Tuning a minibinder against a gluconate 2-dehydrogenase subunit 3 family protein

The binder covered a largely helical surface on its target, a gluconate 2-dehydrogenase subunit 3 family protein from Reichenbachiella sp. Alanines, phenylalanines and isoleucines made much of this patch hydrophobic, with charged residues nearby. The 75-residue binder met it with a set of β-strands.

Target sequence: MDRRDVIKSMSLALGYSLTPAALTTLLSSCVQKGTVDWSPVFLSADEAFAVEQLAEVFLPKTEIPGAKDVRAIAFLDAFISDIMKPADQDKFRLGLNHWIKKFEVRIDKSIAYATAEDFKADLKSYFDISKERQTEIKELLNTIEPGEETEEYFIYSFLFKVKNLAMFGFYASEEIGENVLSYLPIPENYQGCIPVEQIGNAWSL

Starting binder sequence: GLPYEIIYPELNPRRPVNKTVEEVVALIRSPRARRIPVSPDREVLLVKDRGRHYFIAVRYDPDGNPARVAIQRLQ

Structure prediction before any mutation:
């Protein structure tokens, strides 16, 4: 194929001459957005990808399967849809929306294009904090008055809900498969599922 | 004995699982159960039965029969 045929075909496909800026835009538009390999029923496709990536930071793949390997967020999605009361669904969605908004501002791009390092850094920003701040957040989550919930309250409520539901799905899956853990959960002693070095100290509610 | 093992891991007295083996198998086979395939031989089910919500994790043998089952009541 000679150079003339290639140039002519590209011009016809785009309807104008290719410039360096147009080529840069075309190459940028070829970047693949993140997806999940299961069908969400509560979350949108982009939300499902984001929450699954977040869960993988909490429960990374090592010699033991990670959150993605056991479909922990497919379980979480179904649990929210089928089990949680409407008020709790609304609370989760508010936290999810606040979390995504702040995340996208921080990384200056759509969360669907966020990298694994973007998610790790984001989770670290919420959990790698002083013990004084940890105490304040625990108090916020336990004592806030109805109608006084803040953006911070909703985000941390969302993050802990994801962590807890992902861990529940993970423990159940590992129990029936390999007996790696007893079905009686060992949350405080199972350090391999929580990347302490990646997100600061191993504090919890 | 039965061809499979059923585990009743939730010991919360406010949310007992009062089901026979036959009833658990019926829930696993229920067309109303929401199924989450975890791996080729494992799935998680969420199912509502008589106003109660149940979580069921199942590992299947190579013939597709339940081999190991964990059940607990969520609500």
């Amino acid at each position: 194929m000679d150079r003339r045929d290639v140039i002519k075909s590209m011009s016809l496909a785009l309807g104008y001459s290719l410039t360096p800026a147009a080529l840069t835009t075309l190459l940028s538009s070829c970047v693949q957005k993140g997806t999940v390999d299961w069908s969400p029923v509560f979350l949108s496709a982009d939300e499902a990808f984001a929450v699954e990536q977040l869960a993988e930071v909490f429960l990374p793949k090592t010699e033991i399967p990670g959150a993605k390997d056991v479909r922990a967020i497919a379980f979480l999605d179904a649990f929210i849809s089928d089990i949680m009361k409407p008020a709790d669904q609304d609370k989760f969605r508010l936290g999810l929306n606040h979390w995504i908004k702040k995340f996208e501002v921080r990384i200056d791009k759509s969360i669907a294009y966020a990298t694994a390092e973007d998610f790790k850094a984001d989770l670290k920003s919420y959990f790698d904090i002083s013990k004084e701040r940890q105490t304040e957040i625990k108090e916020l989550l336990n004592t806030i008055e109805p109608g006084e919930e803040t953006e911070e309250y909703f985000i941390y409520s969302f993050l802990f809900k994801v962590k807890n539901l992902a861990m529940f799905g993970f423990y159940a899956s590992e129990e029936i498969g390999e007996n790696v853990l007893s079905y009686l959960p060992i949350p405080e002693n199972y350090q391999g599922c929580i990347p302490v070095e990646q997100i600061g100290n191993a504090w919890s509610l | 004995g039965l061809p499979y093992e059923i585990i009743y891991p939730e010991l919360n007295p406010r949310r007992p699982v009062n089901k026979t083996v036959e009833e658990v198998v019926a829930l696993i086979r229920s067309p109303r159960a929401r199924r989450i395939p975890v791996s080729p031989d494992r799935e998680v089910l969420l199912v509502k039965d008589r106003g109660r919500h149940y979580f069921i994790a199942v590992r299947y043998d190579p013939d597709g029969n339940p081999a190991r089952v964990a059940i607990q009541r969520l609500q």

All structures and effects described here were computed by a prediction model, not measured. Each candidate was built from, and compared with, the best design so far, called the baseline. Mutations always refer to binder residues.

The first candidate was R34Q. In strand 2, R34 lay against the target's V41, A78 and D82 and formed a salt bridge with D82. All told, the variant was predicted to bind much more weakly. The model could not place it reliably. Glutamine is shorter and uncharged, so losing the salt bridge was a likely cause.

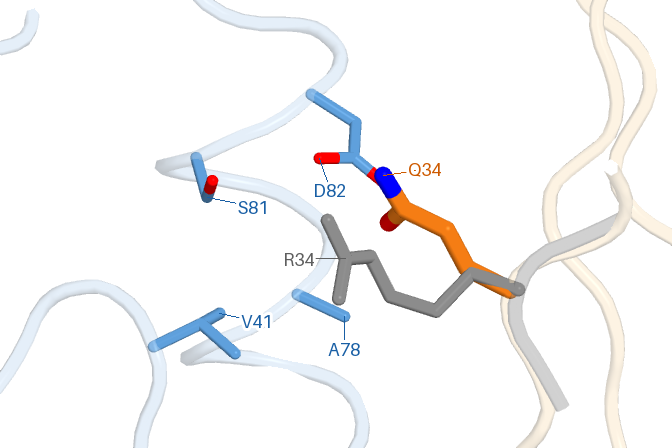
R34Q overlaid on the baseline pose near target V41, A78 and D82, with the old side chain gray, the new one orange and target residues blue. Here and below, any dashes link polar atoms that lie close in one sampled model; a bond that most other predictions lack is treated as absent in the text.

I36V shortened a strand 2 side chain that touched the target's A74 and F75. With it introduced, the predicted verdict was severe impairment. No dependable pose emerged. Valine has just one carbon fewer, which suggested that this hydrophobic contact needed isoleucine's full reach.

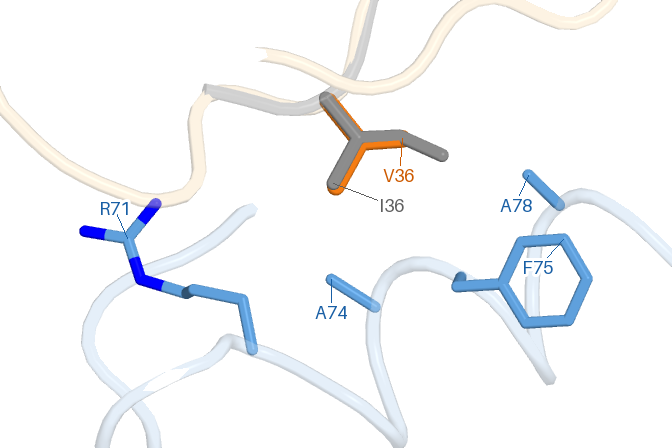
I36V overlaid on the baseline pose beside target A74, F75 and A78.

I36M+P37Y changed the same isoleucine along with the neighboring proline, whose backbone hydrogen-bonded to the target's R71. Taken as a pair, these mutations appeared to strongly disfavor predicted binding. The binder's position became uncertain. Both swaps trade a constrained side chain for a longer, more mobile one, but their effects could not be separated.

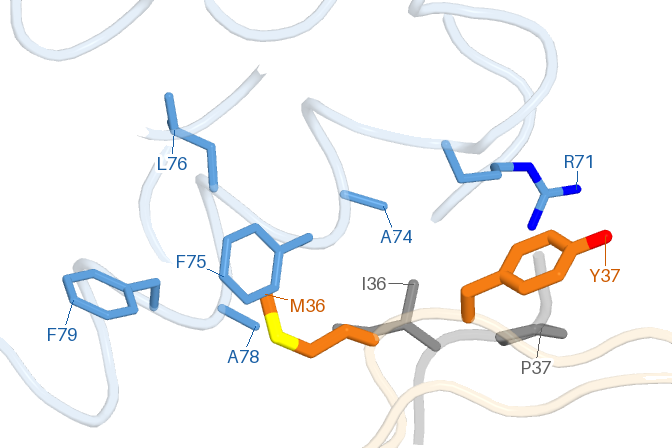
I36M+P37Y overlaid on the baseline pose near target R71, A74 and F75.

In L46I+H53F, the original strand 3 leucine contacted the target's A78 and F79, and the strand 4 histidine contacted its I83. This form of the binder was expected to grip much less tightly. It had no trustworthy pose. Both replacements are hydrophobic, so a poor fit in shape was plausible, though either could have been responsible.

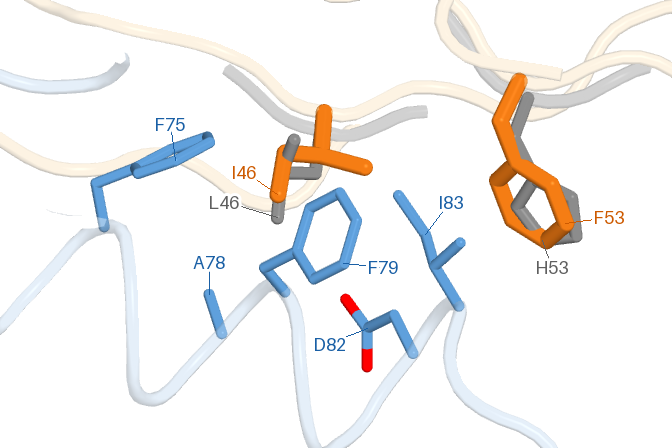
L46I+H53F with target A78, F79 and I83.

P37D put an acidic residue in place of the proline bonded to the target's R71. It yielded a binder predicted to grip far less firmly than the baseline. The model settled on no clear arrangement. An aspartate near an arginine looks attractive, but proline's ring also restrains the backbone, and that restraint may have mattered more.

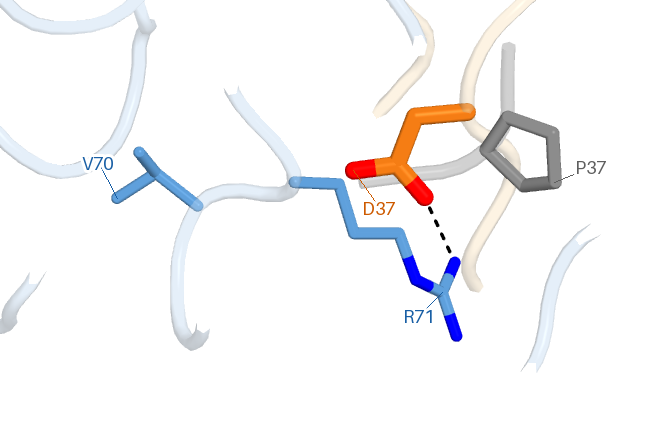
P37D beside target V70 and R71.

The next change was R42W, in strand 3. R42 hydrogen-bonded to the backbone of the target's S173 and rested against I176 and G177. The computed outcome for binding was a steep decline. No reliable complex formed. A rigid, bulky indole probably could not substitute for a flexible chain reaching toward backbone oxygen with a positive tip.

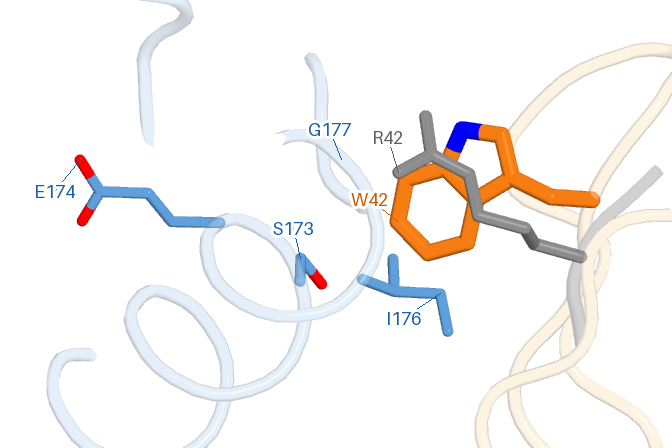
R42W near target S173, I176 and G177.

I36Q+R42K revisited both the contact with the target's A74 and F75 and the hydrogen bond to its S173. Overall, the variant was predicted to bind far more weakly. Its placement was again unresolved. A polar amide seemed ill suited to the hydrophobic site at position 36, but this candidate alone could not apportion the loss.

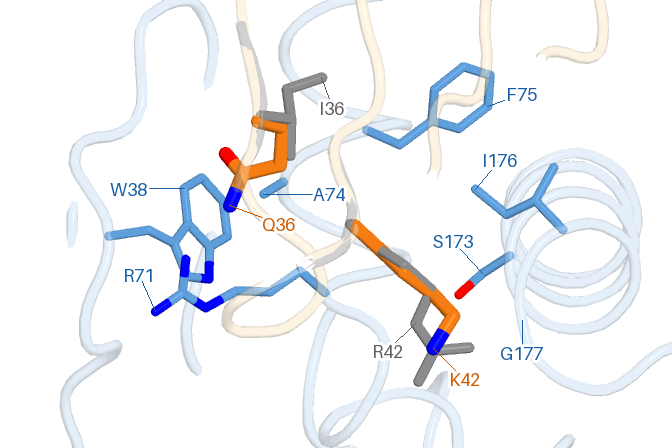
I36Q+R42K overlaid on the baseline pose near target A74, F75, S173 and I176.

P9K altered a loop residue that had no consistent contact with the target. Once it was introduced, the predicted verdict was improvement, and it became the baseline. K9 lay against the target's E175 and formed a salt bridge with it. The pose also shifted, giving salt bridges from the binder's R42 to target E174 and from its R59 to target E178. The gain probably reflected better charge pairing along this acidic stretch.

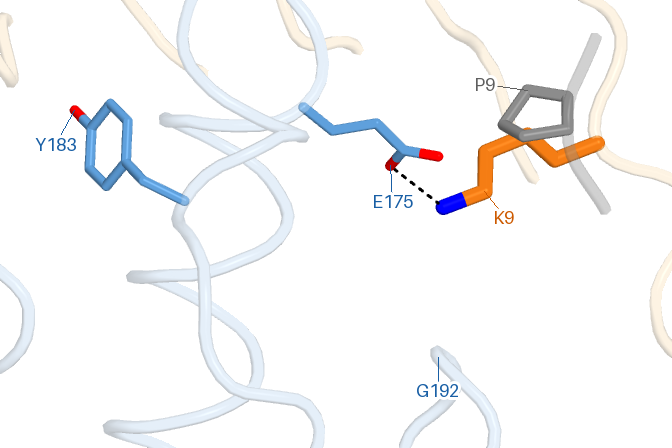
P9K with target E175, Y183 and G192.

P37Y was then tried singly, replacing the proline whose backbone bonded to the target's R71. Taken on its own, it appeared to heavily disfavor binding in the prediction. Y37 leaned on R71, but the hydrogen bond was gone and the pose moved. The binder's L11 and L46 gained contacts, while R42 lost its bonds to target S173 and E174, and R34 no longer nestled against D82. As with aspartate, removing proline may have disturbed the strand's seating.

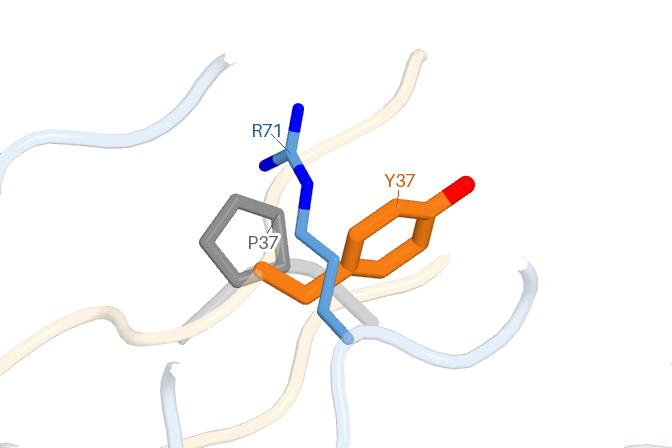
P37Y beside target R71.

R42K came next, at an arginine that now bonded to the target's S173 backbone, paired with E174 and touched I176. The R42K form was predicted to grip more tightly, and was carried forward with P9K. K42 kept the S173 and I176 contacts but lost the salt bridge, so the contacts did not explain the gain. Lysine did preserve the flexibility and charge that tryptophan lacked. The result also cast suspicion on I36Q in the earlier pair, although the baseline had since changed.

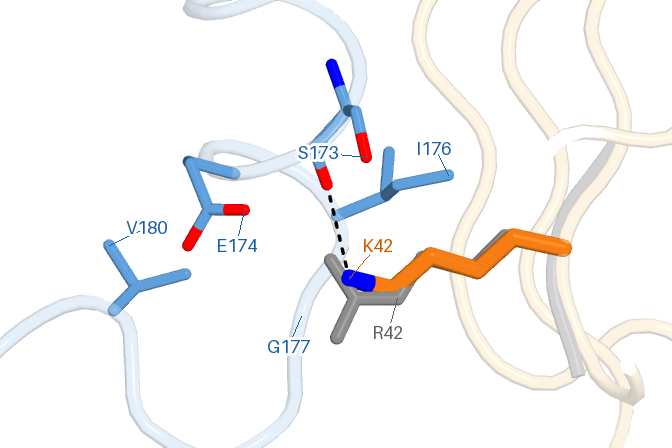
R42K among target S173, E174 and I176.

L46H+Q72L changed the leucine touching the target's A78 and a strand 5 glutamine touching its F168. It yielded a binder expected to hold on much less firmly than the baseline. The model found no convincing pose. A polar ring at a hydrophobic contact could have been costly, as could losing the polar tip at position 72; neither was tested alone.

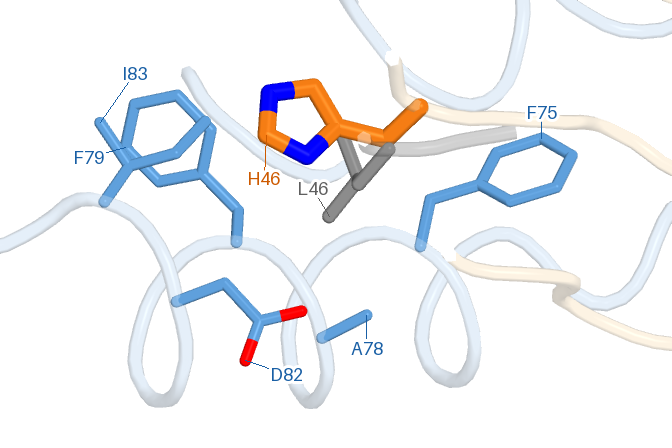
L46H near target A78, F79 and I83.

R34Q was tried again on the updated baseline, where R34 still touched the target's V41 and A78 and paired with D82. The predicted outcome was a sharp decline in binding. Once more the binder could not be positioned with confidence. Gains elsewhere apparently did not make this arginine dispensable.

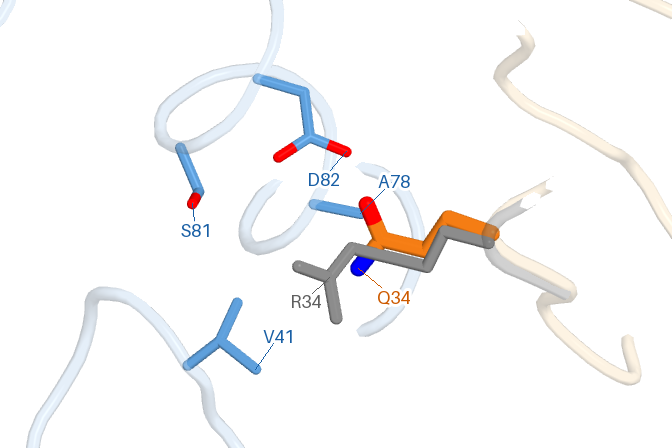
R34Q with target V41, A78 and D82.

V44M+Q72E replaced a strand 3 valine that only grazed the target's F75, together with the glutamine on F168. All told, the variant was predicted to bind more strongly, and both mutations joined the baseline. M44 settled against F75, as did the binder's I36. E72 kept F168, reached G192 and hydrogen-bonded to the backbone of C193. Methionine's length plausibly filled a gap while the carboxylate accepted a bond from a backbone NH, but neither could be credited separately.

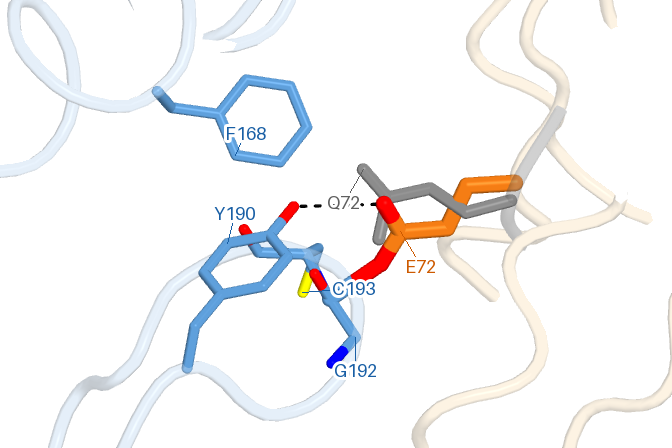
Q72E near target F168, G192 and C193.

F55W+E72Q enlarged a strand 4 ring lying against the target's F75, F168 and A172, and reverted the glutamate that contacted F168, G192 and C193. With both introduced, the computed verdict was major impairment. W55 kept the same partners and the binder's M44 gained target G169 and S173, but Q72 retained only F168. The lost hydrogen bond, crowding by tryptophan, or both may have been responsible.

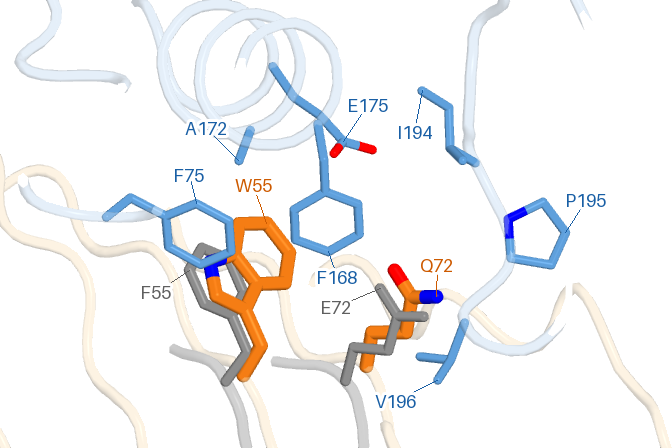
F55W+E72Q with target F75, F168 and A172.

V58A trimmed a strand 4 residue that just brushed the target's I176. By itself, it appeared about neutral for predicted binding, and the baseline stayed. A58 remained similarly peripheral, which probably explained the tolerance. The binder's M44 gained a contact with target R71 while P37 lost its hydrogen bond there, hinting that proline's value went beyond that bond.

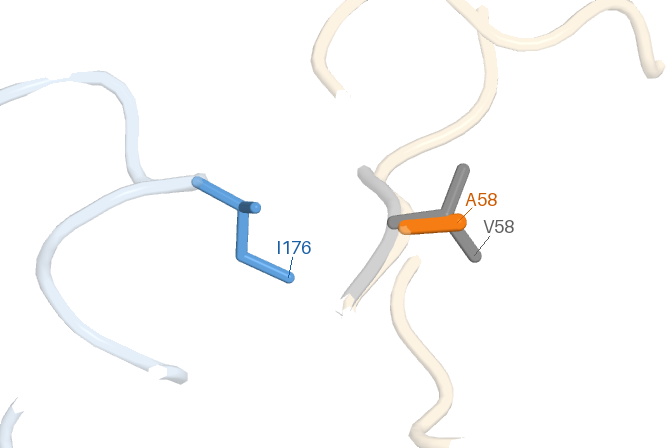
V58A beside target I176.

The best design was P9K+R42K+V44M+Q72E. It had a confidently modelled interface and was predicted to bind far better than the starting binder.

Final binder sequence: GLPYEIIYKELNPRRPVNKTVEEVVALIRSPRARRIPVSPDKEMLLVKDRGRHYFIAVRYDPDGNPARVAIERLQ

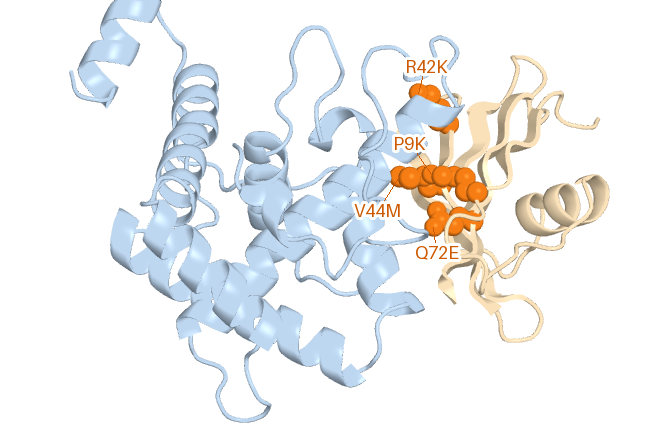
The final complex, with the target pale blue, the binder pale orange and side chains that differ from the start as orange spheres.

The predictions favored a closely fitted hydrophobic center. The binder's I36, M44, L46 and F55 covered the target's A74, F75, A78, I83, F168 and A172. Even trimming I36 to valine was costly. Substitutions at 46, 53 and 55 fared poorly too, though only in pairs, so retaining leucine, histidine and phenylalanine there is the cautious choice.

Around that center, the predictions favored positive side chains facing the target's acids: R34 at D82, K9 at E175 and, though never varied, R59 at E178. They also favored proline at 37, lysine at 42 beside target I176, and glutamate at 72 reaching the target's C193 backbone, the last supported only together with M44. Position 58 tolerated a smaller residue. The changes to avoid were neutralizing R34, shrinking I36, replacing P37 and putting a bulky aromatic at 42.